# Interface edits in a minibinder against an alpha-D-phosphohexomutase C-terminal domain-containing protein

The target is a bacterial alpha-D-phosphohexomutase C-terminal domain-containing protein.

Target sequence: MATIPAYPITPDIRLPCESDQAQQIIDQVVRVFNDYPQDRTDGVRVLFPTGWVLTRVSVTEPLVTLRFEAHTQHDLVILQQMVRQASPLLAQIWPAMPG

Starting binder sequence: HMSEEERRRFHWRIQERIKRKIRELGRELLRELRELSPEEQREIIRELREVIREIQAEAKRLGREGHEDARMILFYIGVVLSVMLDEIEAELAQ

Structure prediction before any mutation:
């Protein structure tokens, strides 16, 4: 039946880091995924064929935040790993996904 | 020659095929690993993680050499293999 399912989505992933480090992470995401459509209005939103990521710098706290949505749970995991592996700074502060 | 949109579609088709095949391979690998001792399982997984690290390093080398299409393809392969092994380890830890 054609209903609107709740797509797999992460909670806000909140990673402690300094504001300039958080901005460097955004710059790395922008650069690595330059071939994908991006919205830079607030941090960066990258549109993938299978979902999206939103990466933002917290205004009030020393944090970078990420949020992912995808059509399937498997794609949600893949997108998280793609972004984590695209940014060396993210890889340093974001623990490896549970194996 | 090829538009940005056509290039993205080409990469997406390859990525979907890679994703599907690696997932199929992962199911077969899990089945075979379940027949082995925990020590043998750990050793094989360790060796496979080493191969994945080599793939990741090669993707970086290709990027430094300006081979962007090849870099992205190998990068994607490394990501999906890593996810496959994470899922296998979770299943074996059970």
């Amino acid at each position: 039946m054609a209903t609107i399912p709740a797509y797999p989505i992460t909670p806000d992933i909140r990673l402690p880091c300094e504001s300039d480090q958080a901005q460097q992470i955004i710059d790395q995401v922008v650069r690595v995924f330059n071939d994908y459509p991006q919205d830079r209005t607030d941090g960066v939103r990258v549109l993938f064929p299978t979902g999206w990521v939103l990466t933002r710098v917290s205004v009030t706290e020393p944090l970078v935040t990420l949020r992912f949505e995808a059509h399937t749970q498997h794609d949600l995991v893949i997108l998280q790993q793609m972004v984590r592996q695209a940014s060396p700074l993210l890889a340093q502060i974001w623990p490896a996904m549970p194996g | 020659h090829m538009s940005e949109e056509e290039r993205r579609r080409f990469h997406w088709r390859i990525q979907e095929r890679i994703k599907r095949k690696i997932r199929e391979l992962g199911r077969e690998l899990l089945r075979e690993l379940r027949e082995l001792s925990p020590e043998e399982q750990r050793e094989i997984i360790r060796e496979l993680r080493e191969v994945i690290r080599e793939i990741q390093a090669e993707a970086k080398r290709l990027g430094r050499e300006g081979h962007e299409d090849a870099r992205m393809i190998l990068f994607y392969i490394g990501v999906v293999l890593s996810v496959m092994l994470d899922e296998i380890e979770a299943e074996l830890a059970q």

All structures and binding effects described here are computed predictions, and none is an experimental measurement.

## Helix 1 and the nonpolar face of helix 3

The first candidate carries Trp12Tyr in binder helix 1, where the tryptophan rests against target Pro49. Once this edit is introduced, the design is predicted to bind more tightly. Tyrosine keeps the contact, as aromatic rings often do with proline, so the contacts alone do not explain the gain. This candidate becomes the parent sequence, the best design so far and the basis for further edits.

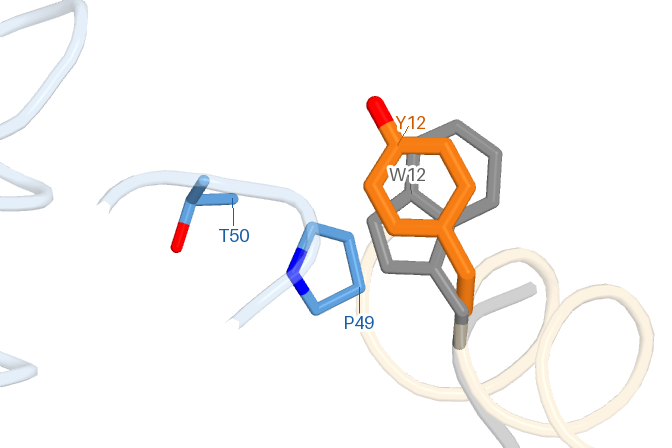
Trp12Tyr is shown beside target Pro49 and Thr50, with the old side chain in gray, the new one in orange and target residues in blue. In every panel, a dashed line is a polar contact in that particular model; a bond that most other predictions lack is treated as absent in the text.

Phe75Lys replaces a helix 3 ring that sits among target Phe33, Met82, Gln85 and Ala86. In this mutant, predicted binding is greatly diminished, and the edit is dropped. No reliable bound arrangement emerges, probably because a flexible, charged side chain suits this largely nonpolar site poorly.

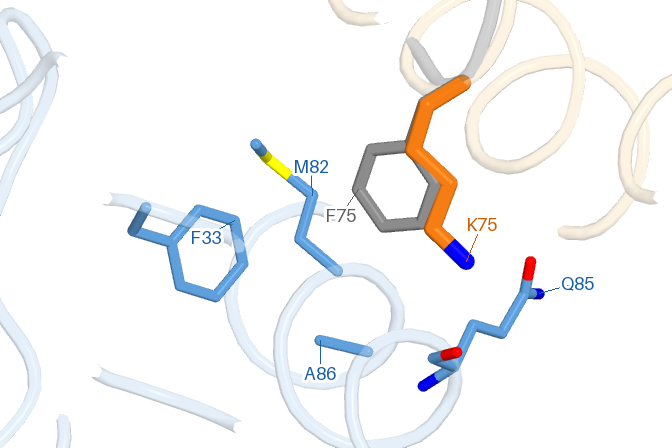
Phe75Lys is overlaid on the pose of the parent sequence, with target Phe33, Met82, Gln85 and Ala86.

Arg71Ile, Phe75Tyr and Ser82Gln come together in helix 3. Binder Arg71 hydrogen-bonds to the backbone of target Val32, Phe75 occupies the site just described, and Ser82 hydrogen-bonds to target Gln85. Should the binder carry all three, its affinity is expected to fall sharply, so none is kept. Ile71 has no stable partner, and Gln82 only grazes target Gln85. Tyr75 still meets target Phe33 and Met82 and bonds to the Met82 backbone, but leaves Gln85 and Ala86. Helix 1 also loses its contacts with target Asp35, Pro37 and His74, while binder Lys60 and His67 gain partners. The interface appears to shift, and no single edit can be blamed.

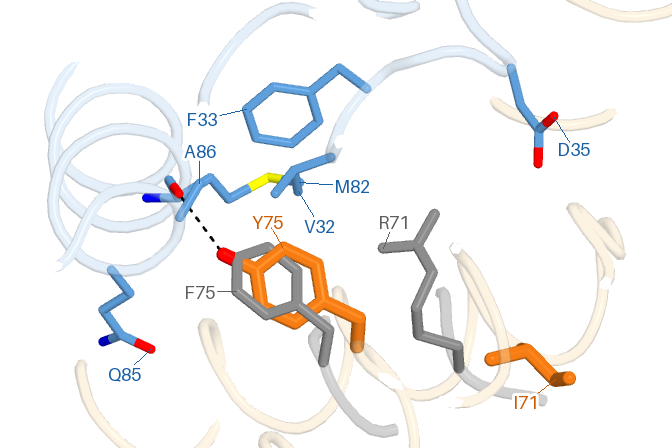
Phe75Tyr and Arg71Ile are shown with target Val32, Phe33, Asp35, Met82, Gln85 and Ala86.

Val83Ala shortens a helix 3 side chain that lies against target Val77, Ile78 and Gln81. Introducing it greatly decreases computed affinity, and the parent sequence stands. The binder can no longer be placed with confidence. Since alanine favors helices, lost nonpolar packing is a likelier cause than a disrupted helix.

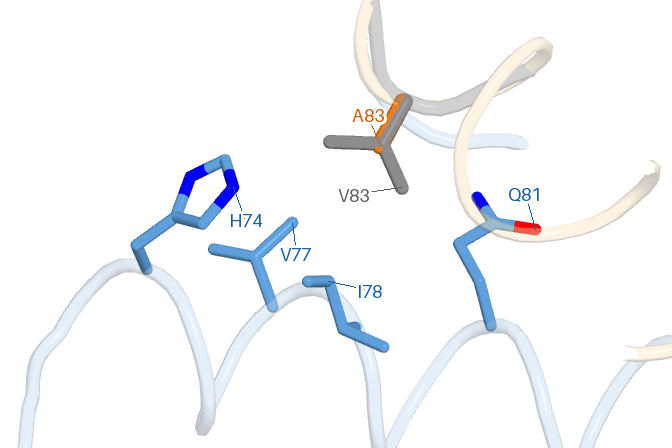
Val83Ala is overlaid on the pose of the parent sequence, with target His74, Val77, Ile78 and Gln81.

Met72Asn alters a helix 3 residue that leans on target Phe33 and Tyr36. The predicted result is essentially no shift in binding, and the edit is not adopted. Asn72 gives up the aromatic contacts and hydrogen-bonds to target Asp35, which may offset the lost packing.

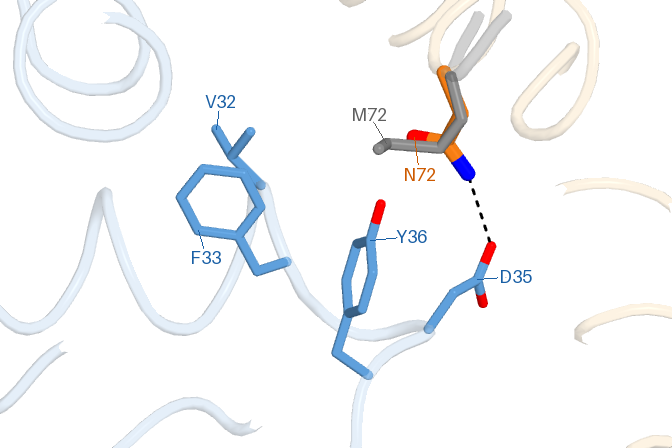
Met72Asn is shown with target Val32, Phe33, Asp35 and Tyr36.

## The target's loops and helical surface

The next candidate combines Tyr12Phe and Glu16Lys in helix 1 with Asp86Glu in helix 3. Binder Tyr12 rests on target Pro49, Glu16 brushes target Thr50, and Asp86 lightly contacts target Gln81 and Met97. Incorporating these edits is predicted to reduce affinity severely, and they are discarded. The modelled complex is too uncertain to assign contacts, so the effects of the lost hydroxyl, the charge reversal and the longer acid cannot be separated.

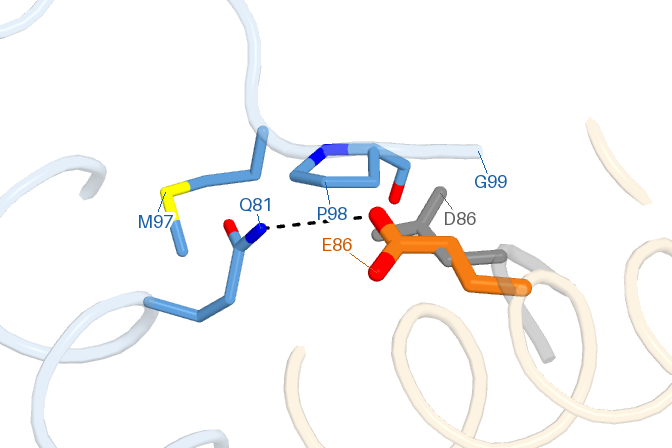
Asp86Glu is shown with target Gln81, Met97, Pro98 and Gly99.

Val79Ile, Val80Glu and Glu87Ala all fall in helix 3. Binder Val79 nestles against target Gln81 and Met82, Val80 just reaches target Ile78, and Glu87 hydrogen-bonds to target His74. Once they are introduced, the design becomes a far weaker predicted binder, and the parent sequence is retained. No dependable binding mode is found. Crowding at position 79, a charge beside target Ile78 or the removed hydrogen bond could each contribute.

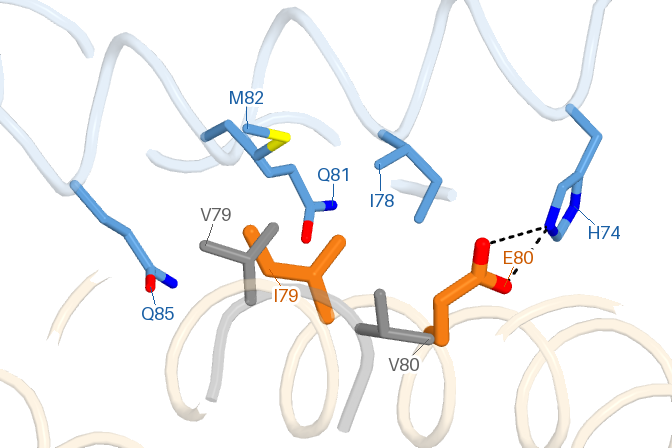
Val79Ile and Val80Glu are shown with target His74, Ile78, Gln81, Met82 and Gln85.

Arg8Phe in helix 1 accompanies Arg71Lys and Ser82Asp in helix 3. Binder Arg8 lies against target Pro37, while Arg71 and Ser82 hydrogen-bond to the target's Val32 backbone and Gln85, respectively. In this mutant, predicted binding is enhanced, and all three edits join Trp12Tyr in the parent sequence.

Phe8 spreads across target Tyr36, Pro37, Leu47, Phe48 and Pro49, and Lys71 and Asp82 preserve the earlier hydrogen bonds. Binder His11 now packs against and hydrogen-bonds to target Tyr36, and binder Tyr76 reaches target Ile78, whereas binder Arg23 and Val83 release target His74 and Ile78, respectively. A phenyl ring plausibly suits this hydrophobic patch better than arginine does, although no candidate isolates that edit.

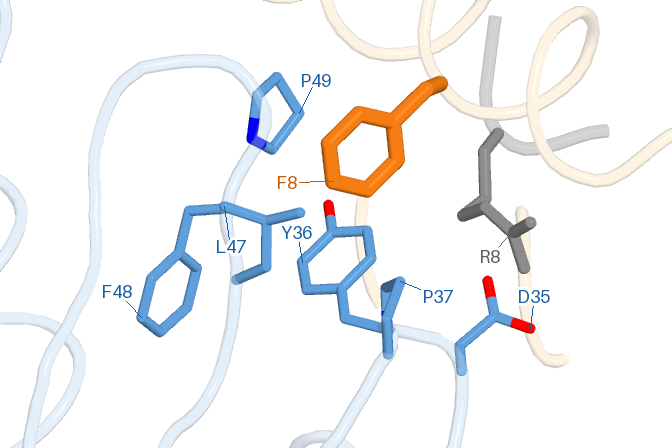
Arg8Phe is shown with target Asp35, Tyr36, Pro37, Leu47, Phe48 and Pro49.

Glu68Arg reverses the charge of a helix 3 residue that touches target Asp35, another acid. Should the binder carry it, affinity is expected to hold about steady, and the parent sequence keeps Glu68. Arg68 maintains the contact and forms a salt bridge with target Asp35. Water may screen these charges enough that replacing repulsion with attraction brings little benefit.

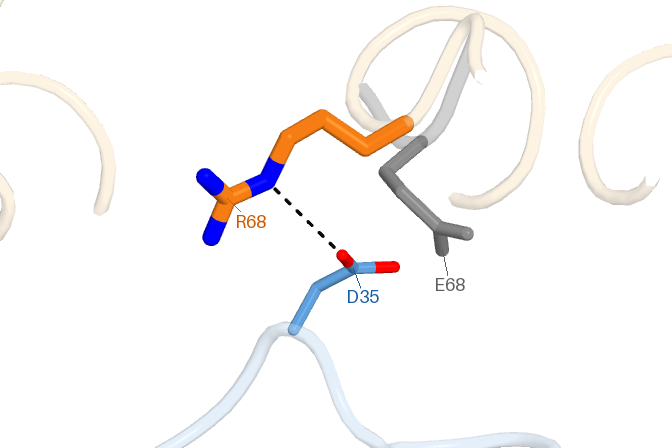
Glu68Arg is shown with target Asp35.

His11Ile in helix 1 is combined with Glu68Tyr and Met72Tyr in helix 3. Binder His11 rests on and bonds to target Tyr36, Glu68 adjoins target Asp35, and Met72 contacts target Phe33 and Tyr36. Introducing the set decreases modelled affinity substantially, and it is not carried forward. Ile11 turns to target Pro49, Tyr68 stays by target Asp35, and Tyr72 meets target Tyr36, Phe48, Pro49 and Met82. Binder Gln15 loses its hydrogen bond to target Tyr36, and binder Lys19 leaves target Ile78. The added packing may fail to repay the lost bonds to Tyr36, though the individual effects are unresolved.

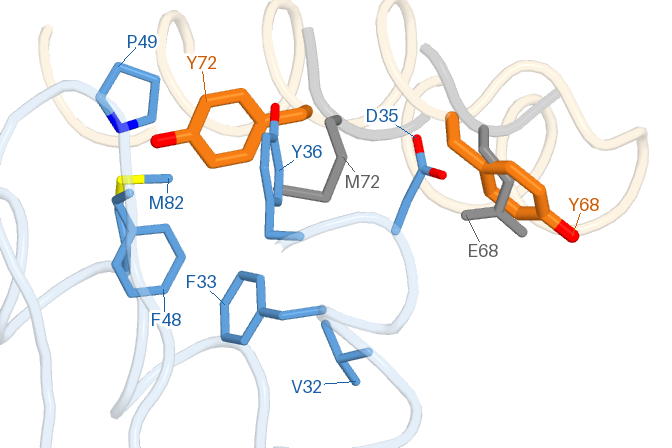
Met72Tyr and Glu68Tyr are shown with target Val32, Phe33, Asp35, Tyr36, Phe48, Pro49 and Met82.

## Helix 3 and its neighboring helices

Phe75Arg removes the helix 3 ring from among target Phe33, Met82, Gln85 and Ala86. The result is a steep decline in predicted binding, and the edit is set aside. Arg75 only skims target Val32 and Phe33, and binder Phe8 and His11 lose target Tyr36. New contacts, including a salt bridge from binder Lys71 to target Asp35, do not compensate. As with lysine, the site probably disfavors a buried charge.

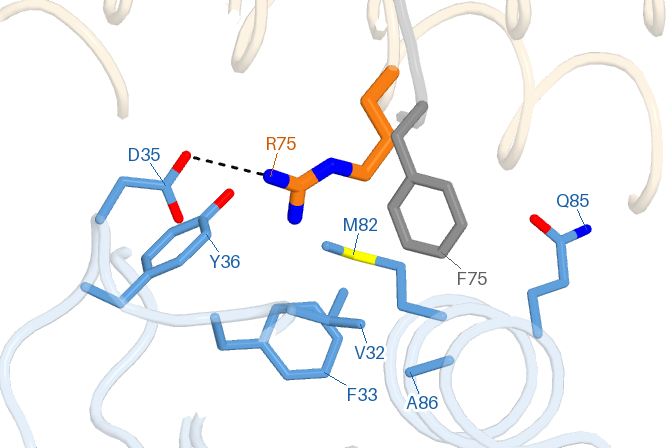
Phe75Arg is shown with target Val32, Phe33, Asp35, Tyr36, Met82, Gln85 and Ala86.

Glu50Gly changes a helix 2 residue with no persistent target contact. Incorporating it is not predicted to alter affinity appreciably, and the parent sequence is unchanged. Gly50 likewise lacks a partner. Glycine can destabilize helices, but any such effect here seems not to reach the interface.

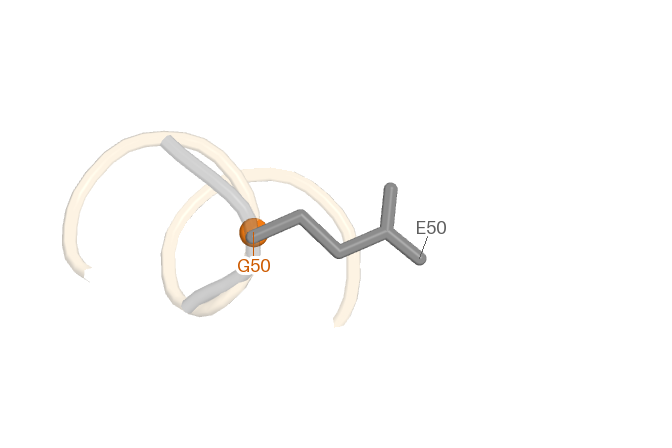
Glu50Gly is shown with no target residue close enough to be drawn.

Glu87Leu lies toward the end of helix 3, where the glutamate now makes only glancing contact with target His74. Once it is introduced, the design is predicted to bind much more weakly, so Glu87 stays. Leu87 finds no lasting partner. A polar residue may be preferable at this edge, but so small a contact change does not explain so large a loss.

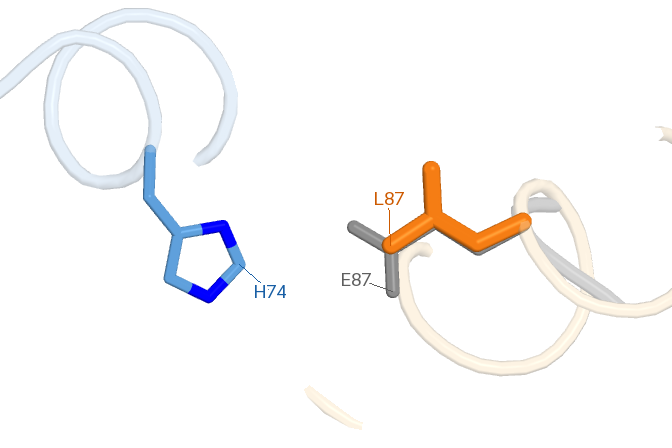
Glu87Leu is shown with target His74.

Met72Gln puts an amide in place of the helix 3 methionine that contacts target Phe33 and Tyr36. In this mutant, computed binding is diminished, and the edit is dropped. Gln72 touches and hydrogen-bonds to target Asp35 and Tyr36 but leaves Phe33, while binder Phe8 and His11 lose their hold on Tyr36. Those helix 1 contacts are absent from the earlier parent sequence that tolerates asparagine, which may explain why the two amides fare differently.

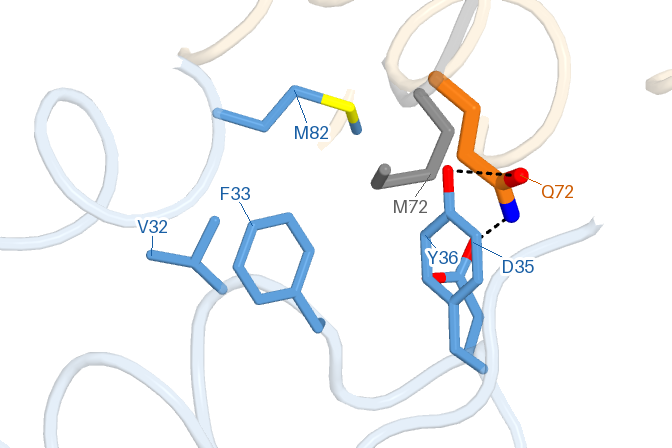
Met72Gln is shown with target Val32, Phe33, Asp35, Tyr36 and Met82.

Met72Asp places a short acid at the same position, again replacing the methionine beside target Phe33 and Tyr36. Should the binder carry it, affinity is expected to fall steeply, and Met72 is retained. The complex has no trustworthy geometry. Unlike the similarly sized asparagine, a charged aspartate cannot donate a side-chain hydrogen bond to target Asp35 and probably repels it.

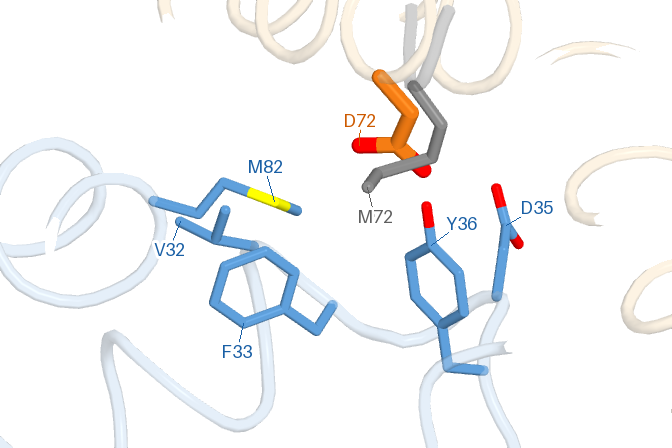
Met72Asp is shown with target Val32, Phe33, Asp35, Tyr36 and Met82.

Glu4Asp in helix 1 is joined by Lys71Tyr and Glu87Ile in helix 3. Binder Glu4 and Glu87 brush target Pro37 and His74, respectively, and Lys71 bonds to the backbone of target Val32. Introducing these edits decreases predicted affinity, and none is adopted. Asp4 has no regular contact, Ile87 still grazes target His74, and Tyr71 exchanges the hydrogen bond for packing against target Val32. Binder Tyr76 also loses target Ile78. The missing backbone bond may matter, but its share is unknown.

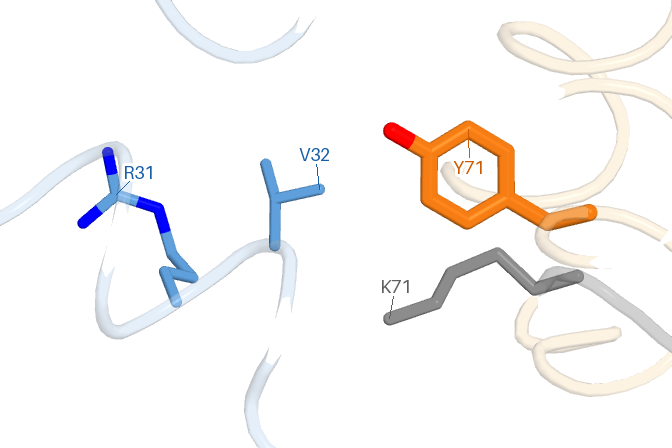
Lys71Tyr is shown with target Arg31 and Val32.

Phe75Thr substitutes a small, branched residue for the helix 3 ring that contacts target Phe33, Met82, Gln85 and Ala86. What follows is a large decline in modelled binding, and the parent sequence stands. Thr75 scarcely reaches target Met82, although binder Val79 gains target Ile78. Threonine probably leaves the site underfilled, suggesting that avoiding charge is not enough.

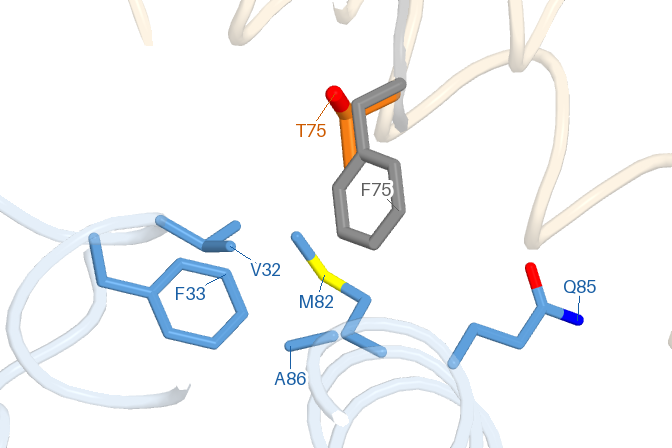
Phe75Thr is shown with target Val32, Phe33, Met82, Gln85 and Ala86.

Phe75Trp enlarges the same ring amid target Phe33, Met82, Gln85 and Ala86. Incorporating it is predicted to reduce affinity greatly, so Phe75 remains. Trp75 keeps those partners, adds target Val32 and hydrogen-bonds to target Gln85. However, binder Val79 and Val83 lose target Gln81, and binder Asp82 loses its bond to Gln85. The bulkier ring may prop the rest of helix 3 away from the target.

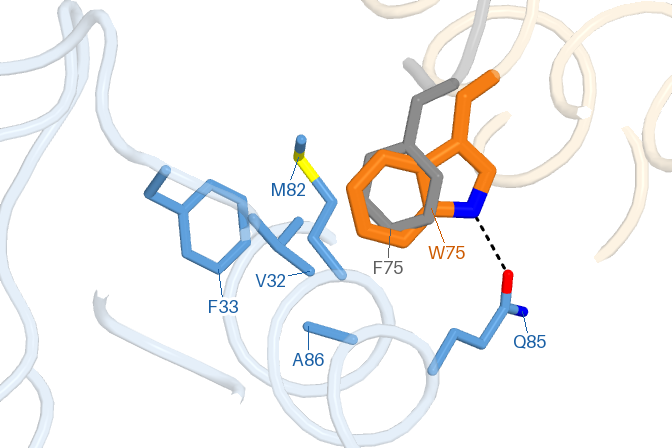
Phe75Trp is shown with target Val32, Phe33, Met82, Gln85 and Ala86.

## The whole interface

The best design carries Arg8Phe, Trp12Tyr, Arg71Lys and Ser82Asp. It is predicted to bind far better than the starting design, with a confidently modelled interface.

Final binder sequence: HMSEEERFRFHYRIQERIKRKIRELGRELLRELRELSPEEQREIIRELREVIREIQAEAKRLGREGHEDAKMILFYIGVVLDVMLDEIEAELAQ

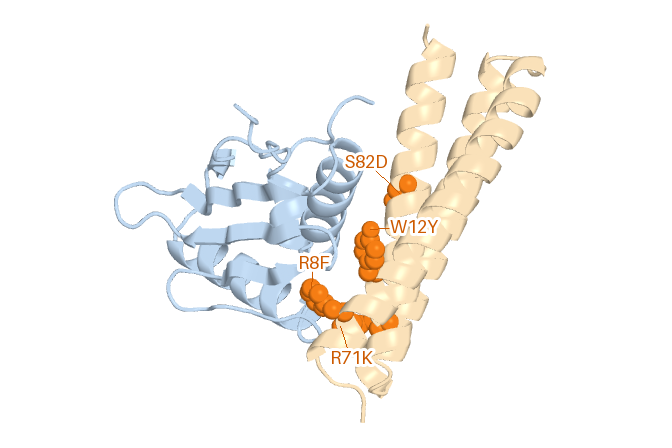
The final complex is shown with the target in pale blue, the binder in pale orange and side chains that differ from the start as orange spheres.

The predictions favor a closely fitted nonpolar face on binder helix 3. Position 75 calls for phenylalanine against target Phe33, Met82, Gln85 and Ala86, since the charged, smaller and larger replacements tried all fare much worse. Valine is strongly preferred to alanine at position 83, and binder Tyr76, Val79 and Val80 complete the face. Methionine suits position 72, with asparagine tolerated in an earlier parent sequence.

On helix 1, the predictions favor tyrosine over tryptophan at position 12, beside target Pro49. Binder Phe8, on the patch around target Leu47 and Phe48, is favored as a set with Lys71 and Asp82, which hydrogen-bond to the target's Val32 backbone and Gln85. Binder His11 and Gln15 bond to target Tyr36, and Lys19 forms a salt bridge with target Asp75.

The predictions disfavor aspartate at binder position 72, leucine in place of Glu87, and edits that gain local contacts while loosening those around target Tyr36 or Gln81. Binder positions 50 and 68 accept the changes tried but offer no computed gain.